# Side-chain swaps in a nanobody against a DUF4911 protein

The starting design was a 118-residue nanobody (VHH) modelled against a DUF4911 domain-containing protein from Carboxydocella. Every structure and binding effect described here was computed, and none was measured.

Target sequence: MAKRYRGQGGVSTVRPGGHPEEVFLKIKIAPGCIRYLKNILEGYEHLAFMVPLNGREGIVALHTTSSLKNNLIAVLENLPFPVVFLYD

Starting nanobody: QVQLQESGGGLVQAGGSLRLSCAASGTSISLYTVGWYRQAPGKERELVAGINTKGGTVYADSVKSRFTISRDNAKNTVYLQMNSLKPEDTAVYYCAAVRPYDLNRQYWGQGTQVTVSS

Here is the predicted structure of the unmutated complex.
Amino acid sequence: MAKRYRGQGGVSTVRPGGHPEEVFLKIKIAPGCIRYLKNILEGYEHLAFMVPLNGREGIVALHTTSSLKNNLIAVLENLPFPVVFLYD
Amino acid sequence: QVQLQESGGGLVQAGGSLRLSCAASGTSISLYTVGWYRQAPGKERELVAGINTKGGTVYADSVKSRFTISRDNAKNTVYLQMNSLKPEDTAVYYCAAVRPYDLNRQYWGQGTQVTVSS
Repeated sequence: MAKRYRGQGGVSTVRPGGHPEEVFLKIKIAPGCIRYLKNILEGYEHLAFMVPLNGREGIVALHTTSSLKNNLIAVLENLPFPVVFLYD
Repeated sequence: QVQLQESGGGLVQAGGSLRLSCAASGTSISLYTVGWYRQAPGKERELVAGINTKGGTVYADSVKSRFTISRDNAKNTVYLQMNSLKPEDTAVYYCAAVRPYDLNRQYWGQGTQVTVSS
């Protein structure tokens, strides 16, 4: 595990040696919605931390915990703009 | 057991159109986020278009306005309508499906070749 972790579905990745339960989701949205999503997530104290993977294409990683993963997905599915979960 | 079968690929002249189909069996495709991906020789696989369980869509910038993803739940099929094709659209096209709450499990079709001649 020499690089950032990744899972087969982008979820349930466990890093060896220290921080079990940390997971991430990879998603695509319209690039113009990245700032809007960031602001929304900041309103949900500690739900997720966003890292752009390809801002030009609207591809971002959302880092969360296994205990908050389903809450994060529910928030993402109820946003006022399309979110598509990516794989691999 | 979920299986995806792509069809509709082939050889087409630049400026032409093709419609790719991704037929699902063993499940209802309405439960899934579905993406069309492509991989050209020597290039990384890239997402071309995606459709979520609520019908929301996203597109790669390179295909925006030319390609349309859609889902017909009655036929258990997802489509990619490709218009104004360019030689740079030449690739193997794959559909992939994943459920939002089970993102560790994905299903992929075998791929269908699209070749656009100039």

Numbering runs sequentially along each chain, without an antibody scheme. The nanobody sat mainly on the target's C-terminal stretch, P82 to D88, and the helical face from K69 to N78. T33 in CDR1 lay against target V84. In CDR2, N52 hydrogen-bonded to the backbone of target V83, K54 bonded to target E77 and N78, and V58 rested on target K28, I29 and V84. CDR3 covered target L25, N70, I73, E77, F85 and Y87. From the framework, L47 met target K28 and L86, while D61 made a backbone hydrogen bond to the like-charged target E57.

## Trial 1: T33→S / Y101→Q

T33 in CDR1 had touched target V84, and Y101 in CDR3 had leaned on target N70 and I73. Predicted binding was improved, making this pair the incumbent, the best design so far. S33 lay against target F85 and hydrogen-bonded to its backbone, while Q101 made a backbone bond to target K69. The close approach of binder D61 to target E57 also eased. The added hydrogen bonds may have helped, though neither swap was isolated.

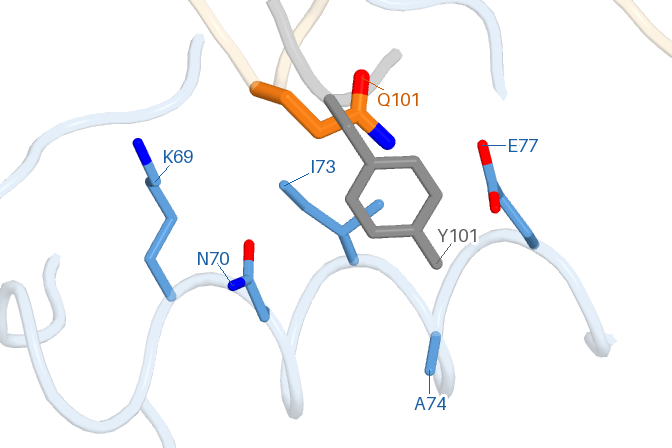
Y101→Q near target K69, N70 and I73, with the old side chain gray, the new one orange and target residues blue. Here and below, any dashes link polar atoms that lie close in one sampled model; only those that persist from model to model count as bonds in the text.

## Trial 2: N52→Y

N52 in CDR2 bonded to the backbone of target V83 and rested on V84. The swap brought a large predicted loss. No reliable binding pose emerged, probably because a bulky ring could not reproduce the short amide's backbone bond.

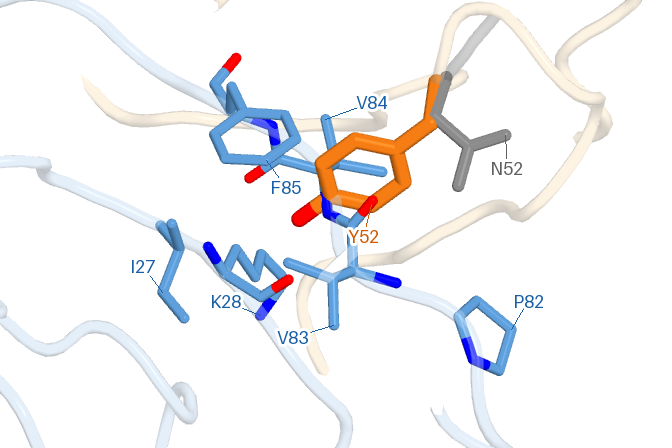
N52→Y laid onto the earlier pose, beside target V83, V84 and F85.

## Trial 3: Y107→F

Y107 in CDR3 had no persistent contact with the target. Predicted binding was essentially unchanged, and the incumbent stayed. F107 had none either, so the hydroxyl appeared dispensable.

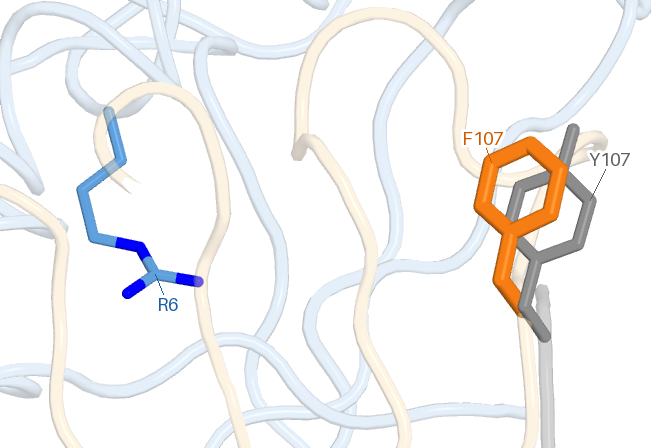
Y107→F shown with target R6.

## Trial 4: G50→A / N104→V

G50 in CDR2 grazed target V84, while N104 in CDR3 made no lasting contact. Predicted binding was sharply reduced, and the variant could not be placed with confidence. An added methyl may have crowded target V84, or valine may have disturbed CDR3.

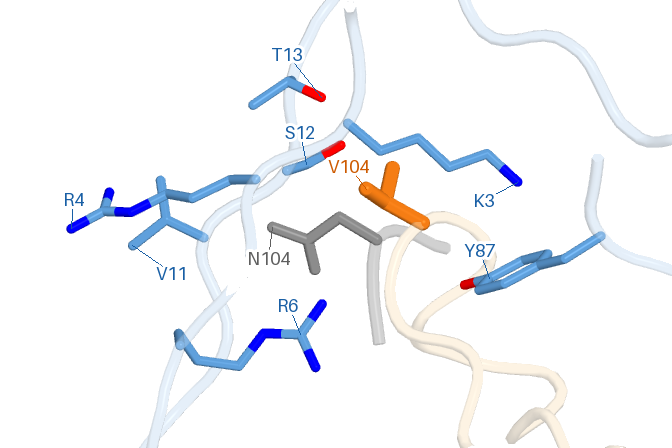
N104→V laid onto the earlier pose, with target R4, R6, V11 and Y87.

## Trial 5: S33→Y / Y59→V

S33 held target F85 through packing and a backbone hydrogen bond, and the backbone of Y59 in CDR2 bonded to target K28. This pair was expected to reduce affinity greatly. It gave no dependable pose. Tyrosine may have been too large for the serine's site, but the valine could also have contributed.

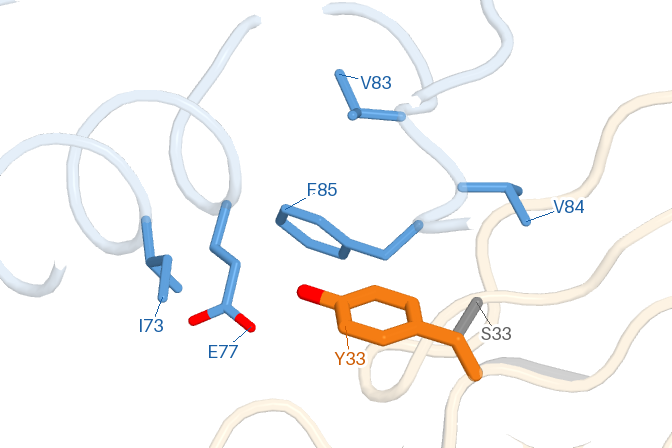
S33→Y laid onto the earlier pose, near target V83, V84 and F85.

## Trial 6: P100→A / R105→P

Within CDR3, P100 sat against target I73 and F85, and R105 had no regular partner on the target. A large predicted loss followed, with no trustworthy pose. Removing one proline and adding another plausibly reshaped the loop.

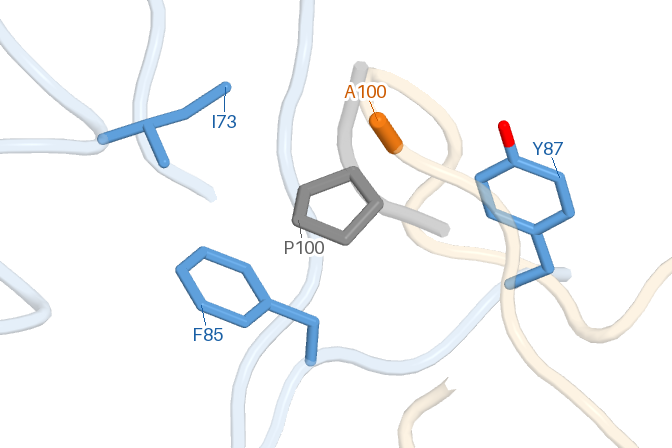
P100→A laid onto the earlier pose, with target I73, F85 and Y87.

## Trial 7: L103→T

L103 in CDR3 rested on target L25. The predicted gain was large, and this variant became the incumbent. T103 only brushed target L25, L86, Y87 and D88, so its contacts did not explain the gain. A smaller, more polar residue may have let the loop settle beside the target's C-terminus.

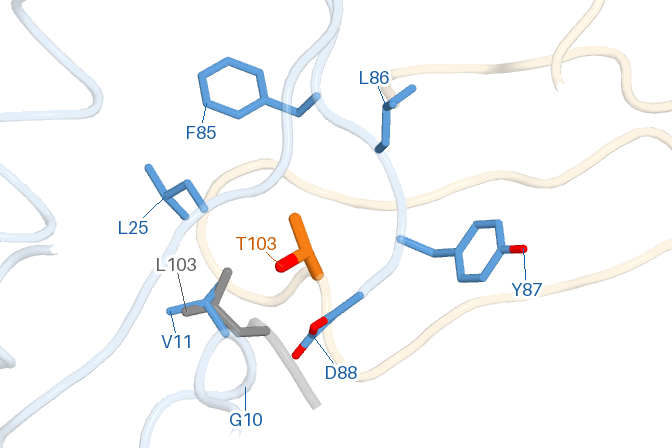
L103→T among target L25, F85, L86, Y87 and D88.

## Trial 8: N52→Y

This swap returned, now alongside T103, with N52 still bonded to the backbone of target V83 and touching V84. Predicted binding again fell steeply, and no convincing pose was found. The repeat supported a need for a compact hydrogen-bonding residue here.

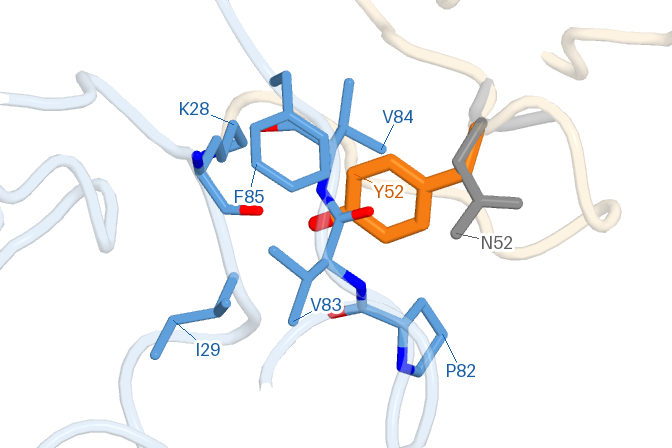
N52→Y laid onto the earlier pose, with target P82, V83, V84 and F85.

## Trial 9: S33→A

S33 lay on target F85 and bonded to its backbone. Removing the hydroxyl caused a large predicted loss. A33 scarcely reached F85 and the pose shifted, separating binder Y37, N52 and V98 from target Y87, V84 and L86, respectively. The serine's hydrogen bond probably kept the nanobody aligned along this stretch.

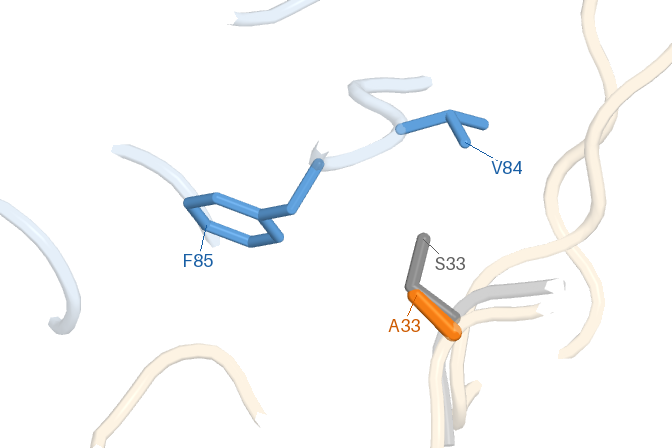
S33→A beside target V84 and F85.

## Trial 10: Y107→P

Y107 in CDR3 still had no stable target contact. Proline was expected to enhance affinity, and it entered the incumbent. P107 only skimmed target Y87, but binder Y37 gained a hydrogen bond to that residue's backbone and binder A96 packed against it. The backbone of binder P100 also bonded to target K69. Binder V58 lost its packing with target I29, as did Q106 with target Y87. Since phenylalanine had been neutral, proline likely acted by removing bulk or constraining the base of CDR3.

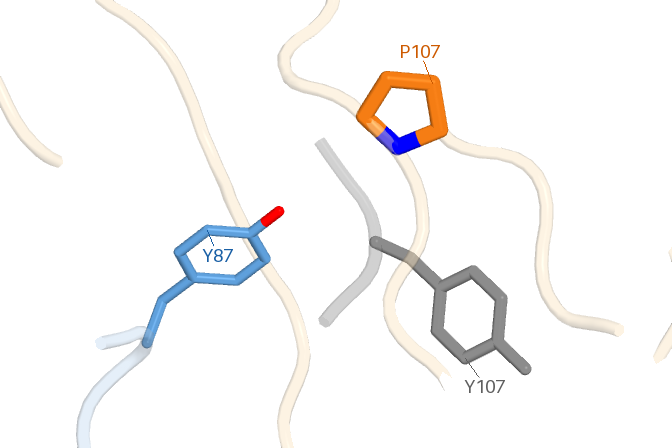
Y107→P near target Y87, with the old binder laid onto the new pose.

## Trial 11: V58→R / A97→G

V58 in CDR2 lay against target K28 and V84, and A97 in CDR3 lightly touched target Y87. Predicted binding was greatly reduced, leaving no credible pose. Arginine may have been repelled by target K28, or glycine may have loosened CDR3.

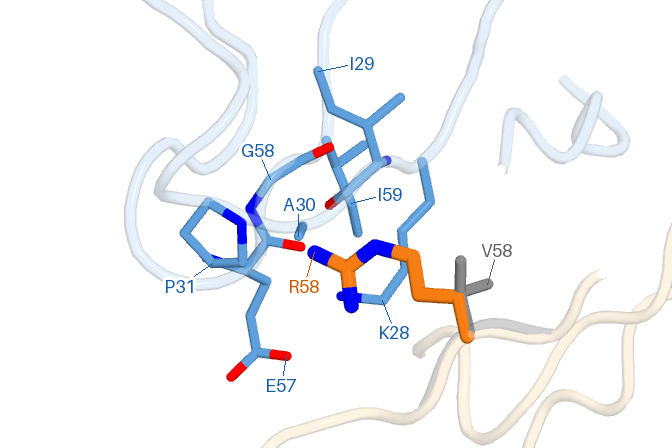
V58→R laid onto the earlier pose, near target K28, I29 and E57.

## Trial 12: G56→W

G56 in CDR2 made only glancing contact with target P82 and V84. The result was a predicted loss. W56 packed against target F81 and P82, and binder D102 gained a backbone bond to target K69. However, binder Y59 lost its bond to target K28, and binder V98 left target F85. Accommodating the large ring may have disturbed the fit elsewhere.

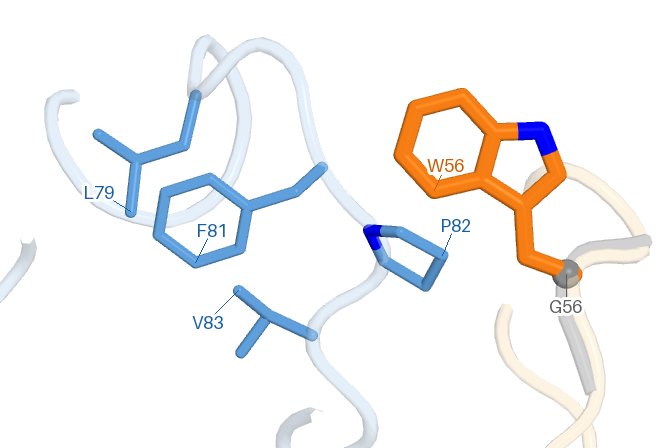
G56→W near target F81, P82 and V83, with the old binder laid onto the new pose.

## Trial 13: G56→S

The same glycine, at the edge of target P82 and V84, became serine. Predicted binding hardly moved, so the incumbent kept G56. S56 touched target P82, and the bond from binder Y59 to target K28 again disappeared. Losing that bond therefore seemed insufficient to explain the tryptophan result, leaving size as the likelier cause.

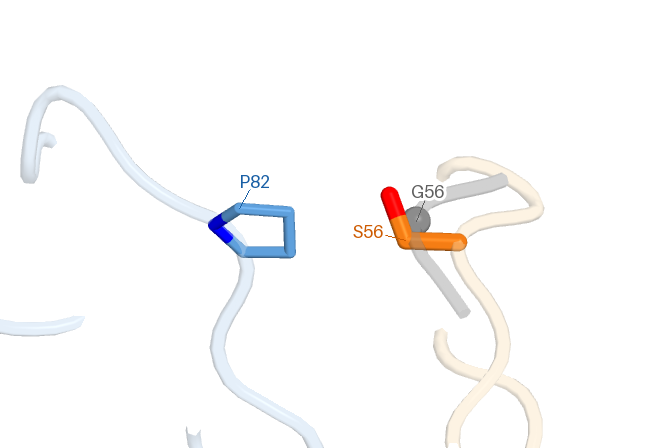
G56→S beside target P82.

## Trial 14: V58→E / P100→V

V58 contacted target K28 and V84, while P100 packed against target I73 and F85 and made a backbone bond to K69. The pair produced a large predicted loss. The nanobody adopted a different pose, with E58 forming a salt bridge to target R35 and V100 meeting target Y44, N71 and V75. These contacts apparently could not replace the original interface.

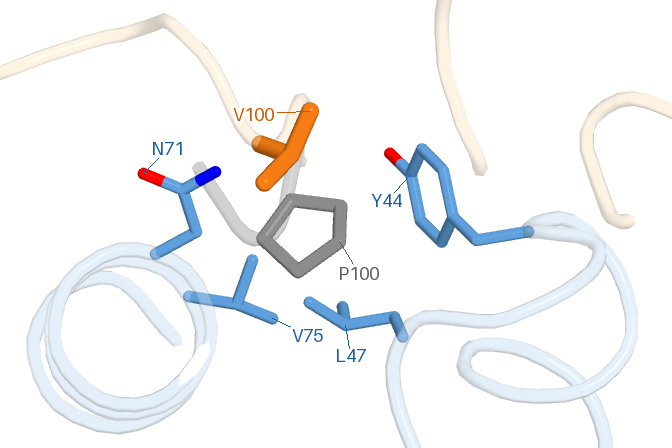
P100→V near target Y44, N71 and V75, with the old binder laid onto the new pose.

## Trial 15: Q101→R / P107→Y

In CDR3, Q101 now rested on target I73, and P107 grazed target Y87. Predicted binding dropped substantially. R101 kept I73 and added a salt bridge to target E77, while Y107 barely reached Y87. Binder Q106 regained its packing with target Y87, but V98 and R105 lost theirs, and the salt bridge from binder R105 to target D88 broke. Undoing the proline probably contributed, though arginine may have added to the cost.

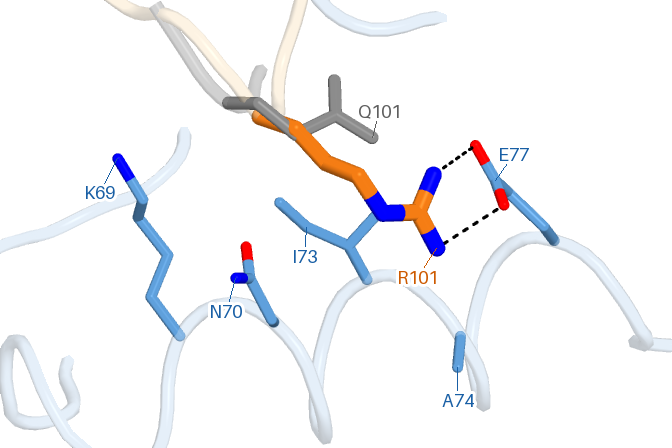
Q101→R near target K69, I73 and E77.

## Trial 16: G56→K / Q101→G

G56 lay at the fringe of target P82 and V84, and Q101 touched target I73. Together the swaps were expected to reduce affinity considerably. K56 met target P82. G101 made a backbone bond to target K69, while binder P100 lost its own, and binder R105 stopped packing against target Y87. Bulk at 56 or a more flexible CDR3 could have been responsible.

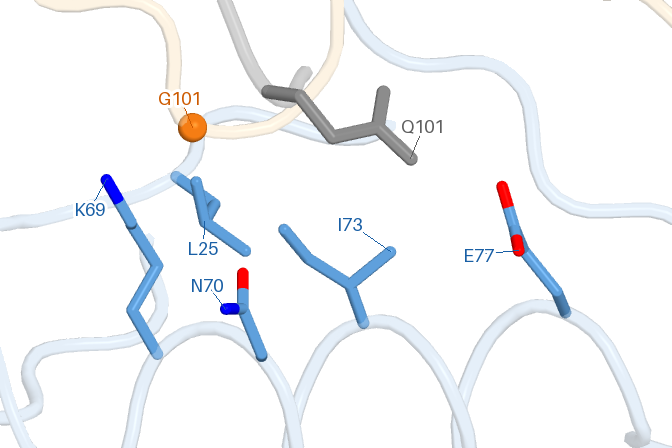
Q101→G with target K69, N70 and I73.

## Trial 17: P100→V

P100, which contacted target K69, I73 and F85, was now swapped alone. Predicted binding was reduced. V100 kept those contacts, but binder V98 lost target F85 and binder Q101 lost target I73, suggesting that proline positioned its neighbours. The larger loss and different pose in trial 14 thus probably involved V58→E.

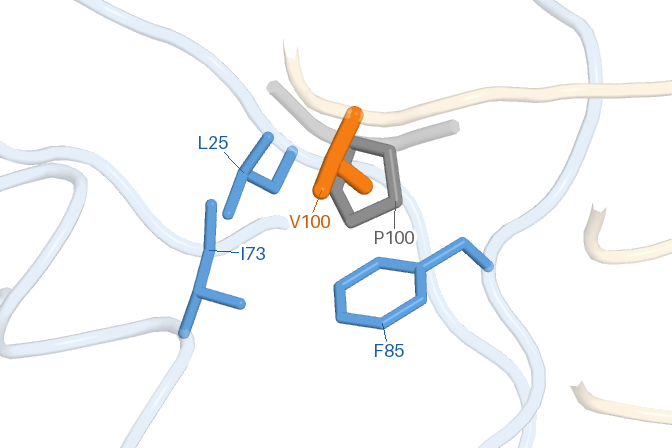
P100→V beside target L25, I73 and F85.

## Trial 18: K54→Y

K54 in CDR2 hydrogen-bonded to the backbone of target E77. The swap gave a predicted loss. Y54 packed against E77 without that bond, and binder R105 no longer packed against target Y87. A flexible, positive side chain likely suited this acidic end of the helix better than a ring.

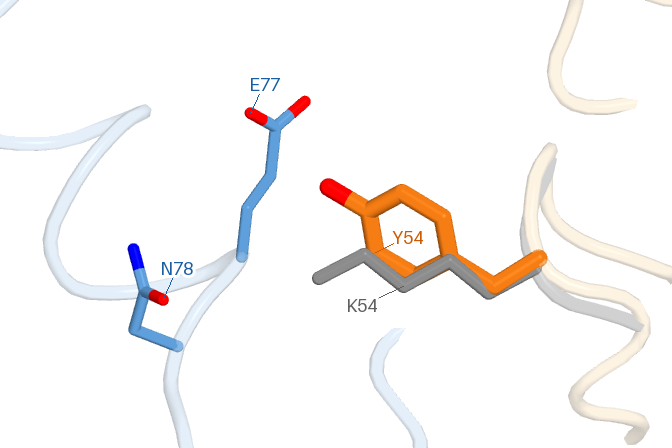
K54→Y beside target E77 and N78.

## The final design and what the target favored

The best design overall came from trial 10 and carried T33→S / Y101→Q / L103→T / Y107→P. Its predicted binding was greatly improved over the start, and its interface was modelled with confidence.

Final nanobody: QVQLQESGGGLVQAGGSLRLSCAASGTSISLYSVGWYRQAPGKERELVAGINTKGGTVYADSVKSRFTISRDNAKNTVYLQMNSLKPEDTAVYYCAAVRPQDTNRQPWGQGTQVTVSS

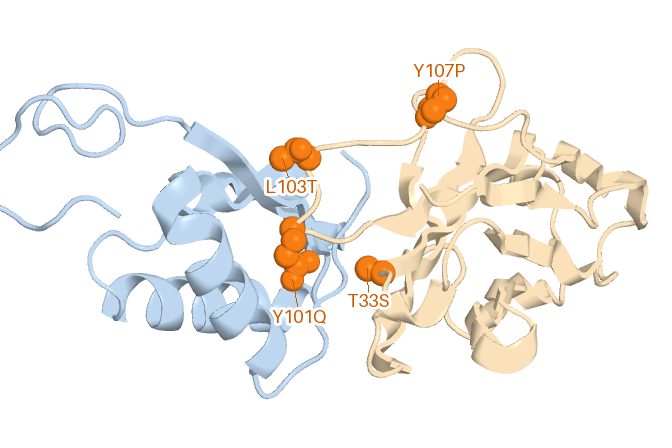
The whole final complex, with the target pale blue, the binder pale orange and side chains that differ from the start as orange spheres.

The predictions favored a binder that follows the target's V83 to D88 stretch and hydrogen-bonds to its backbone. Small polar residues suited this role, with binder S33 at target F85 and binder N52 at target V83. Binder Y37, A96, V98, R105, Q106 and W108 surrounded target Y87, and R105 paired with target D88. Binder L47 and V58 supplied nonpolar packing around target K28, V84 and L86.

Along the target helix, the models favored a rigid P100 against I73 and a positive K54 at E77. Q101 also touched target I73, although its own benefit was never isolated. Elsewhere in CDR3, threonine was preferred to leucine at 103, and proline to an aromatic ring at 107, despite their slight direct contact.

The predictions argued against removing the hydroxyl at binder position 33, placing large rings at 52, 54 or 56, and replacing P100. Charge at 58 also looked unfavorable, though it appeared only in paired swaps. New packing or a new salt bridge gave no predicted gain when it came at the expense of the fit around target F85 and Y87.